# Shaping an antibody Fv against an archaeal GYD domain protein

The surface this antibody Fv covers on its target, an archaeal GYD domain protein, consists mainly of two helical stretches, with contributions from nearby strands and loops. It mixes hydrophobic side chains with charged and polar ones.

Target sequence: MPKYMYSGNYTKEGAAGLLKDGGKARKEEAMRIVEAMGGSLEAYYWSFGEMDFVMIADIPQATAVKFSLHVGASGVFNGKLTPLITVEDMDEATSTELPSMSLPGE

Starting design: VH: EVQLVQSGAEVKKPGESLKISCKGSGYDDDAYVIGWVRQMPGKGLEWMGIIFFGKGSSRYSPSFQGQVTISADKSITTAYLQWSSLKASDTAMYYCAREDFLGATNYWGQGTLVTVSS VL: DIVMTQTPLSSPVTLGQPASISCRSSQSLINMFGFLLFSWLQQRPGQPPRLLIYDVSNRASGVPDRFSGSGAGTDFTLKISRVEAEDVGVYYCMQNLFFQLTFGGGTKVEIK

Co-folded model of the target and the binder:
């Protein structure tokens, strides 16, 4: 099952909701939404950087595409859904010969 | 095209058990949420609970916790609502609905009328 | 539980005239992604409910453009610009925050 990162920044309303409901409630909400998509939540963190929150989940590709399309069509989007490459995927990719390329000046 | 087909009407006596079904078809993935809704004669809609087909976990409205069991058979895309001991007050129309991950109820079954009388 | 308070209970309307139904939620319905989880259902006599409006203002597939939804904060409105005979039925507002669904009490629209 593909792995995704969802990360972004709170809106004013989102931040107010977090202050009201707390972090445990927000993580449970995320878990229920990911479960409704047919996936499982791996991690959910808040941060003090360019992103306010980061979550990692396994999500079927078909529902991840539907989520992205609904968000794009709605205009209500406070983050990005980013496909991730696992260690297993990377090892598979590096276990085969990469395509040959000519370097500039050679 | 998604369709939800519910099992037929039931006439029961108090104390009997019952299990009604909601069979889905036309799904393009394995992930979905089925909710159950009661409508008592001449009354409004009442949410009873949901089942997440992915994990098979159920969640119940506080009013229905311990009163019914919601389950599923993922291999035949079917959700179930069941009572261990019916009461006359369980006489109602029961609907299933598919909910998307935004919580909209895009698809509704035709309803199952349950009549419980002595 | 989130309480959905719907008014009026009954809305008798002259054919071709507008109808307006109000709903108030006991709290904000915005989820962690910023989606406002508010919908309107229509139930015609003898039929199951059907989705009419989702995300406050988006018409479901096959719903005529005489239906419109709007909302601000916790106050939401369904409008029918010109009521037709086929619009008779009961309309319910609905929220689904945290997958814990609640309905308004319903508004019966009928032709007078």
């Amino acid at each position: 099952m593909p792995k995704y990162m969802y990360s972004g920044n709170y809106t004013k309303e989102g931040a107010a909701g977090l202050l009201k409901d707390g972090g445990k409630a927000r993580k449970e909400e995320a878990m229920r939404i990911v479960e409704a998509m047919g996936g499982s939540l791996e991690a959910y963190y808040w941060s003090f950087g360019e992103m306010d929150f980061v979550m990692i989940a396994d999500i079927p590709q078909a529902t991840a595409v539907k989520f992205s399309l609904h968000v794009g069509a709605s205009g209500v989007f406070n983050g990005k859904l980013t496909p991730l490459i696992t260690v297993e995927d990377m090892d598979e990719a590096t276990s085969t010969e990469l395509p040959s390329m000519s370097l500039p000046g050679e | 095209e998604v369709q939800l087909v519910q099992s037929g009407a039931e006439v029961k006596k108090p104390g009997e058990s019952l299990k009604i079904s909601c069979k889905g078809s036309g799904y393009d993935d394995d992930a979905y949420v089925i909710g159950w809704v009661r409508q008592m004669p001449g009354k409004g809609l009442e949410w009873m609970g949901i089942i997440f087909f992915g994990k098979g976990s159920s969640r119940y409205s506080p009013s229905f916790q311990g009163q019914v069991t919601i389950s599923a058979d993922k291999s035949i895309t079917t959700a179930y609502l069941q009572w261990s001991s019916l009461k006359a007050s369980d006489t109602a129309m029961y609907y299933c609905a598919r909910e998307d991950f935004l919580g909209a109820t895009n698809y509704w079954g035709q309803g199952t009328l349950v009549t419980v009388s002595s | 539980d989130i309480v959905m308070t719907q008014t009026p209970l009954s809305s008798p309307v002259t054919l071709g005239q507008p109808a307006s139904i109000s709903c108030r939620s006991s709290q904000s319905l915005i989820n962690m992604f910023g989606f406002l989880l508010f919908s309107w259902l229509q139930q015609r006599p003898g039929q199951p409910p059907r989705l009419l409006i989702y995300d406050v203002s988006n018409r479901a597939s096959g719903v005529p453009d005489r239906f419109s939804g709007s909302g601000a904060g916790t106050d939401f409105t369904l409008k029918i610009s010109r009521v037709e005979a086929e619009d008779v039925g009961v309309y319910y507002c609905m929220q689904n925050l945290f997958f814990q669904l609640t309905f308004g009490g319903g508004t019966k629209v009928e032709i007078k």

All structures and effects on binding described here are computed rather than measured. HC and LC mark the binder's heavy and light chains, each numbered sequentially instead of by an antibody convention. Every design is built on, and compared with, the best so far, called the template. The first template is the starting design, which has no reliably predicted position on the target.

## HC F101L and LC F33R

With HC F101L in CDR-H3 and LC F33R in CDR-L1, the design scores below the template. Neither version docks convincingly, so contacts cannot explain the drop. Two aromatic rings are lost and a charge is added, which may remove useful hydrophobic surface.

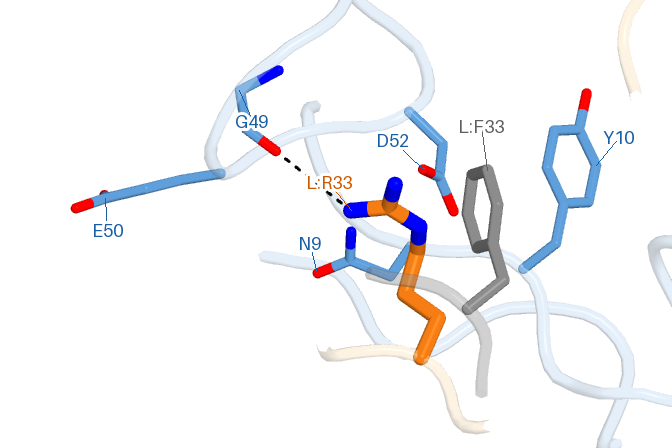
LC F33R near target Y10, E50 and D52, with the old binder laid onto the new pose, the old side chain gray, the new one orange and target residues blue. These views use one predicted model apiece and draw its polar contacts as dashes; the text counts only contacts that most of the models share.

## HC F52Y and HC F101T

Pairing HC F52Y in CDR-H2 with HC F101T also scores below the template. One swap adds a hydroxyl to a ring, while the other trades a ring for a small polar group. The pose remains uncertain. Both designs so far remove HC F101, which hints at its value without isolating it.

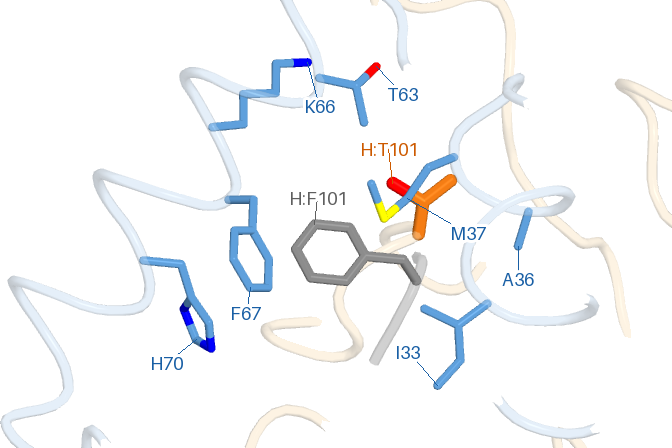
HC F101T with target A36, M37, T63, K66 and F67.

## LC I30H

The CDR-L1 swap LC I30H scores about level with the template, which stays in place. A polar imidazole replaces a branched hydrocarbon, but there is no dependable pose before or after from which to read contacts.

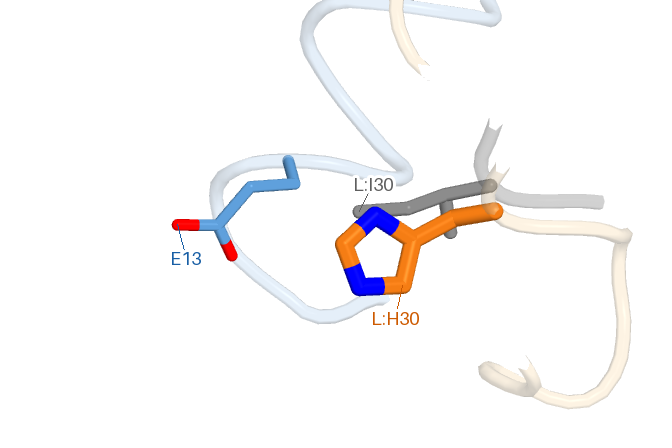
LC I30H with target E13.

## HC A31Y

HC A31Y, in CDR-H1, leaves the score essentially unchanged. The alanine has no trustworthy contacts for comparison, while the tyrosine lies against target M37, G38, P60 and T63. A large ring apparently fits here without improving predicted binding, and the swap is not kept.

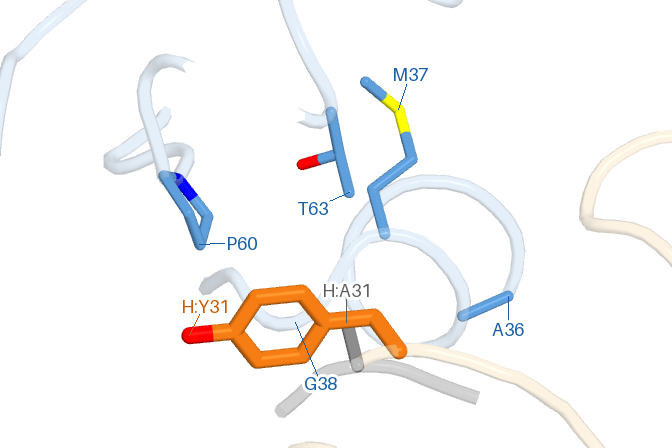
HC A31Y with target M37, G38, P60 and T63.

## LC F33Q and LC F35M

Together, LC F33Q and LC F35M score below the template. Two rigid CDR-L1 rings give way to flexible side chains, one of them polar, and the binder's placement is still unresolved. The loop may need aromatic surface, although either swap could be responsible.

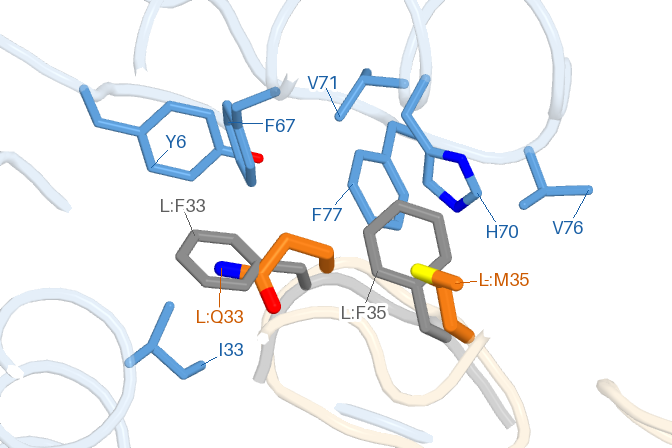
LC F33Q and LC F35M with target I33, F67, H70 and V71.

## HC D29W and HC R59W

A design carrying HC D29W in CDR-H1 and HC R59W in CDR-H2 scores on a par with the template. The original residues cannot be placed reliably. Of the new ones, HC W29 finds no consistent partner and HC W59 rests against target R32. The added bulk brings no net benefit, and neither swap is retained.

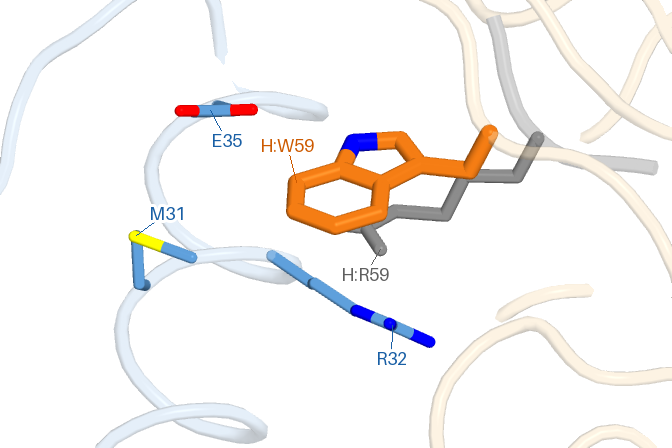
HC R59W with target M31, R32 and E35.

## HC L102Y and LC G34Y

Combining HC L102Y in CDR-H3 with LC G34Y in CDR-L1 puts the score below the template's. No credible pose shows why. Either tyrosine could crowd its loop, and replacing glycine also restricts the shapes a backbone can adopt. The starting design remains the template.

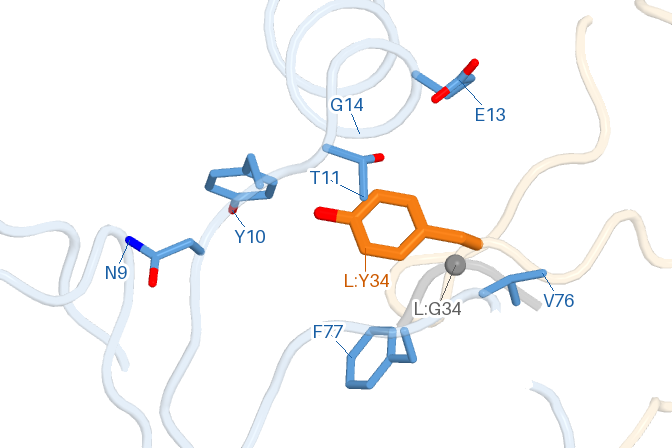
LC G34Y with target T11, E13, V76 and F77.

## HC V33N and LC F98L

With HC V33N in CDR-H1 and LC F98L in CDR-L3, the design scores above the template. An uncertain placement gives way to defined contacts. HC N33 touches target A36 and hydrogen bonds to its backbone. LC L98 lies against target E29 and R32, and its own backbone hydrogen bonds to that arginine.

A small amide suits an exposed backbone group, and leucine can nestle against the hydrocarbon stems of charged side chains. Either or both may explain the gain. This design becomes the template.

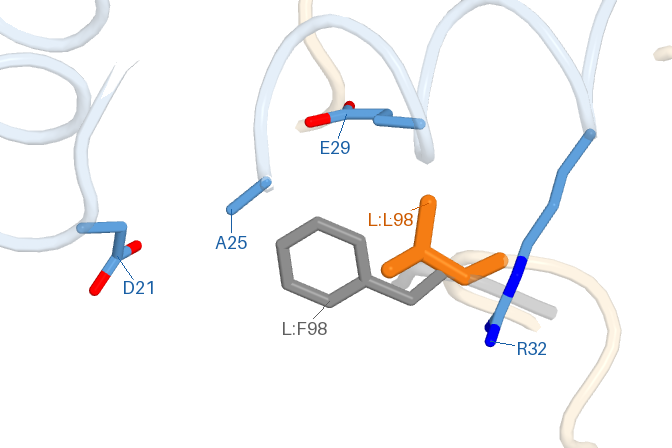
LC F98L with target A25, E29 and R32.

## HC N33F

On its own, HC N33F scores far below the new template. Phenylalanine cannot reproduce the side-chain hydrogen bond to the backbone of target A36, and the binder no longer settles into a clear pose. The lost bond, the added bulk or both are likely causes.

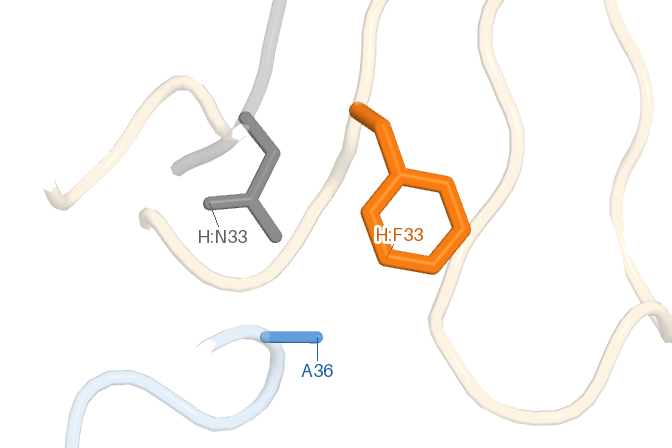
HC N33F with target A36.

## LC N31E and LC G34A

The CDR-L1 pair LC N31E and LC G34A scores far below the template. Beforehand, LC N31 only grazes target E29 and I33, and LC G34 just reaches target V76. Afterward the pose is unreliable. Such light contacts hardly explain the loss, but glutamate may be repelled by target E29, or alanine may distort the loop.

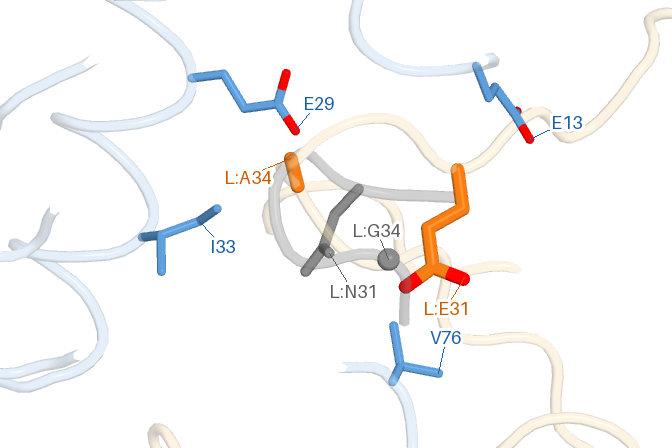
LC N31E and LC G34A, laid onto the earlier design's pose, with target E29, I33 and V76.

## HC N33W and LC F35S

Introducing HC N33W with LC F35S sends the score far below the template's. The swaps remove both the amide that bonds to target A36 and the ring that covers target H70, V71 and S74, and no clear pose survives. Tryptophan is plausibly too large for one site and serine too small for the other, but their effects cannot be separated.

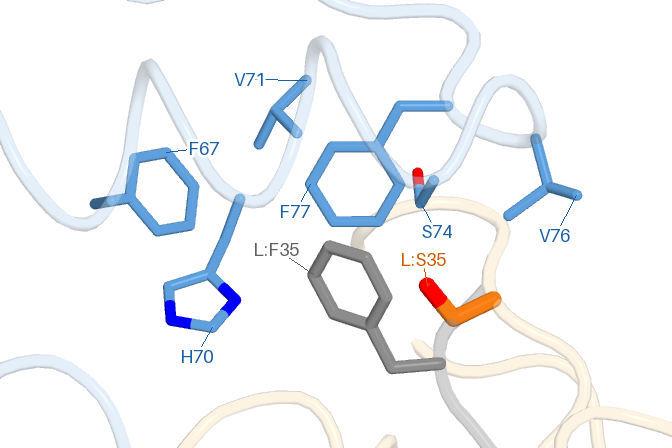
LC F35S with target F67, H70, V71 and S74.

## HC S57G and LC N31Q

HC S57G in CDR-H2, together with LC N31Q, scores far below the template. Glycine lacks the hydroxyl with which HC S57 can hydrogen bond to target E35. Glutamine lengthens a side chain that only brushes target E29 and I33. The placement becomes uncertain, this time with no added charge, so the lost bond or altered loop geometry may be responsible.

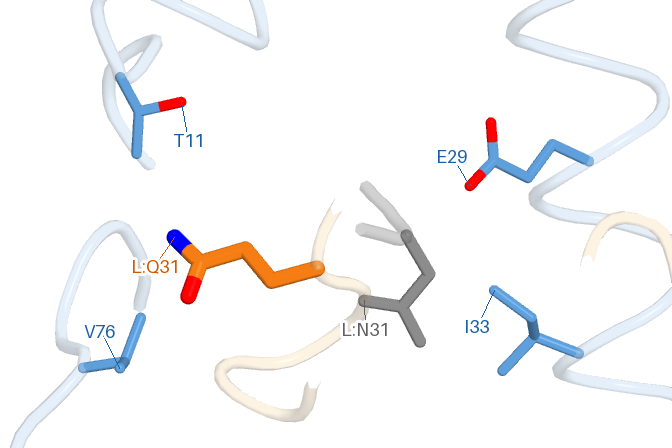
LC N31Q, laid onto the earlier design's pose, with target E29, I33 and V76.

## HC N33F and LC F35E

When HC N33F is joined by LC F35E, the design scores far below the template. The bonding partner of target A36 is gone, a carboxylate replaces the ring beside target H70, V71 and S74, and the pose is again undefined. Since HC N33F alone causes a large drop, this says little about the glutamate.

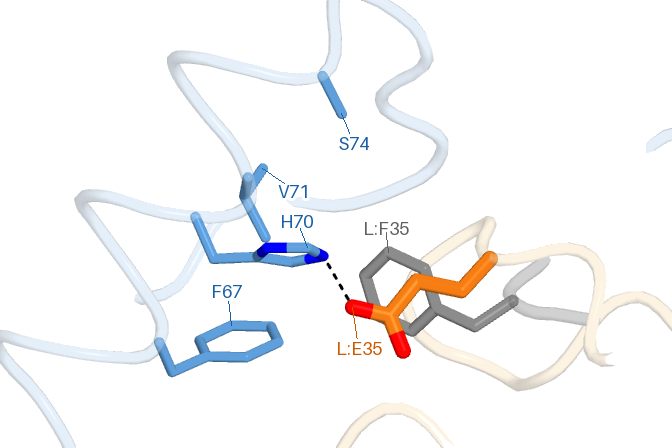
LC F35E with target F67, H70, V71 and S74.

## HC D30T

The CDR-H1 swap HC D30T scores much the same as the template. Aspartate rests on target P60, whereas threonine skims target T63 and K66. Elsewhere, LC N31 gains packing against target I33, LC F35 shifts from target S74 to F67, and HC D29 loses its packing against target K66. These changes seem to cancel, and the swap is not carried forward.

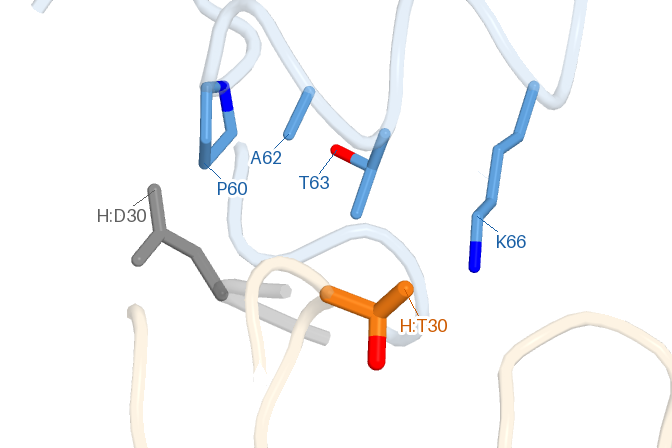
HC D30T with target P60, T63 and K66.

## LC M32Q

LC M32Q, in CDR-L1, scores above the template. Methionine contacts target R26, E29, A30, I33 and Y44, with a hydrogen bond from its backbone to target E29. Glutamine keeps that bond and the packing against target R26 and E29. It also adds hydrogen bonds to target E29, Y44 and the backbone of R26. An amide of similar length probably satisfies polar groups that methionine merely covers.

Elsewhere, LC N31 gains packing against target E29, LC F33 meets target A30, and LC F35 moves from target S74 to F67. Target K66 loses a salt bridge with HC D28 and packing with HC D29. The design becomes the template.

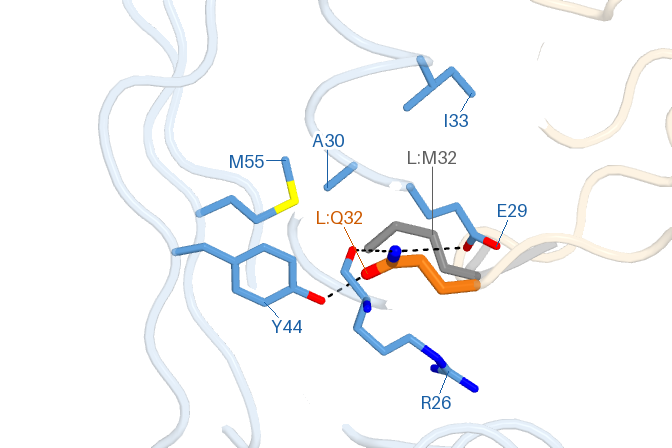
LC M32Q with target R26, E29 and Y44.

## LC F99Y

Adding LC F99Y in CDR-L3 lifts the score above the template's, and the swap is kept. Both rings lie against target R32, I33 and A36, and the hydroxyl makes no evident hydrogen bond to the target, so local contacts do not explain the gain. It may come from a small repositioning of CDR-L1: LC N31 now contacts target I33, while LC F33 leaves target A30 and reaches target F53 and V71.

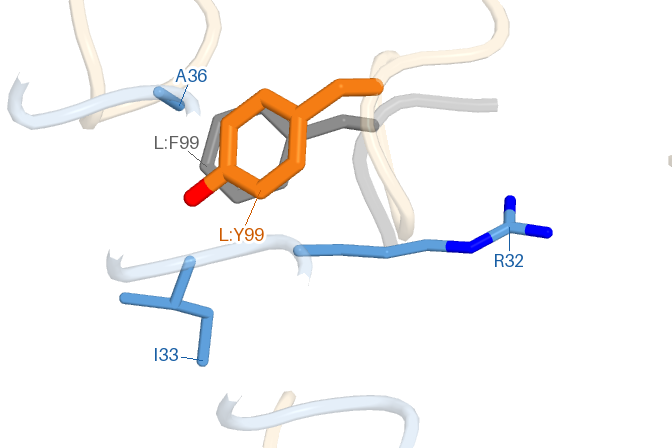
LC F99Y with target R32, I33 and A36.

## HC V33N, LC M32Q, LC F98L and LC F99Y together

The best design carries these four swaps, scores far above the starting design and has a confidently predicted interface.

Final design: VH: EVQLVQSGAEVKKPGESLKISCKGSGYDDDAYNIGWVRQMPGKGLEWMGIIFFGKGSSRYSPSFQGQVTISADKSITTAYLQWSSLKASDTAMYYCAREDFLGATNYWGQGTLVTVSS VL: DIVMTQTPLSSPVTLGQPASISCRSSQSLINQFGFLLFSWLQQRPGQPPRLLIYDVSNRASGVPDRFSGSGAGTDFTLKISRVEAEDVGVYYCMQNLLYQLTFGGGTKVEIK

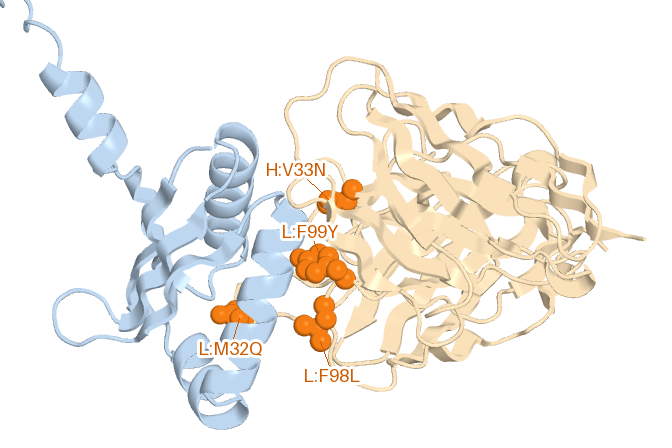
The whole final complex, with the target pale blue, the binder pale orange and side chains that differ from the start as orange spheres.

## What this target wants from a binder

The predictions favor aromatic rings over the target's hydrophobic patch. HC F101 covers target A36, M37, T63, K66 and F67. LC F33 reaches target I33, F53, M55, F67 and V71, and LC F35 lies against target F67, H70 and V71. Leucines at HC 102 and LC 98 extend the packing, and tyrosine is preferred to phenylalanine at LC 99.

Around this patch, the predictions favor well-sized polar groups: asparagine at HC 33 for the backbone of target A36, and glutamine at LC 32 for target R26, E29 and Y44. In the modelled complex, target E35 takes a hydrogen bond from HC S57 and a salt bridge from HC R59, although that arginine sits near the like charge of target R32. HC D29 pairs with target K66.

The clearest thing to avoid is a large aromatic at HC 33. Paired swaps also argue, less decisively, against removing the three central phenylalanines, lengthening LC N31, or replacing LC G34 or HC S57. Extra rings at HC 29, 31 and 59 bring no predicted gain in binding.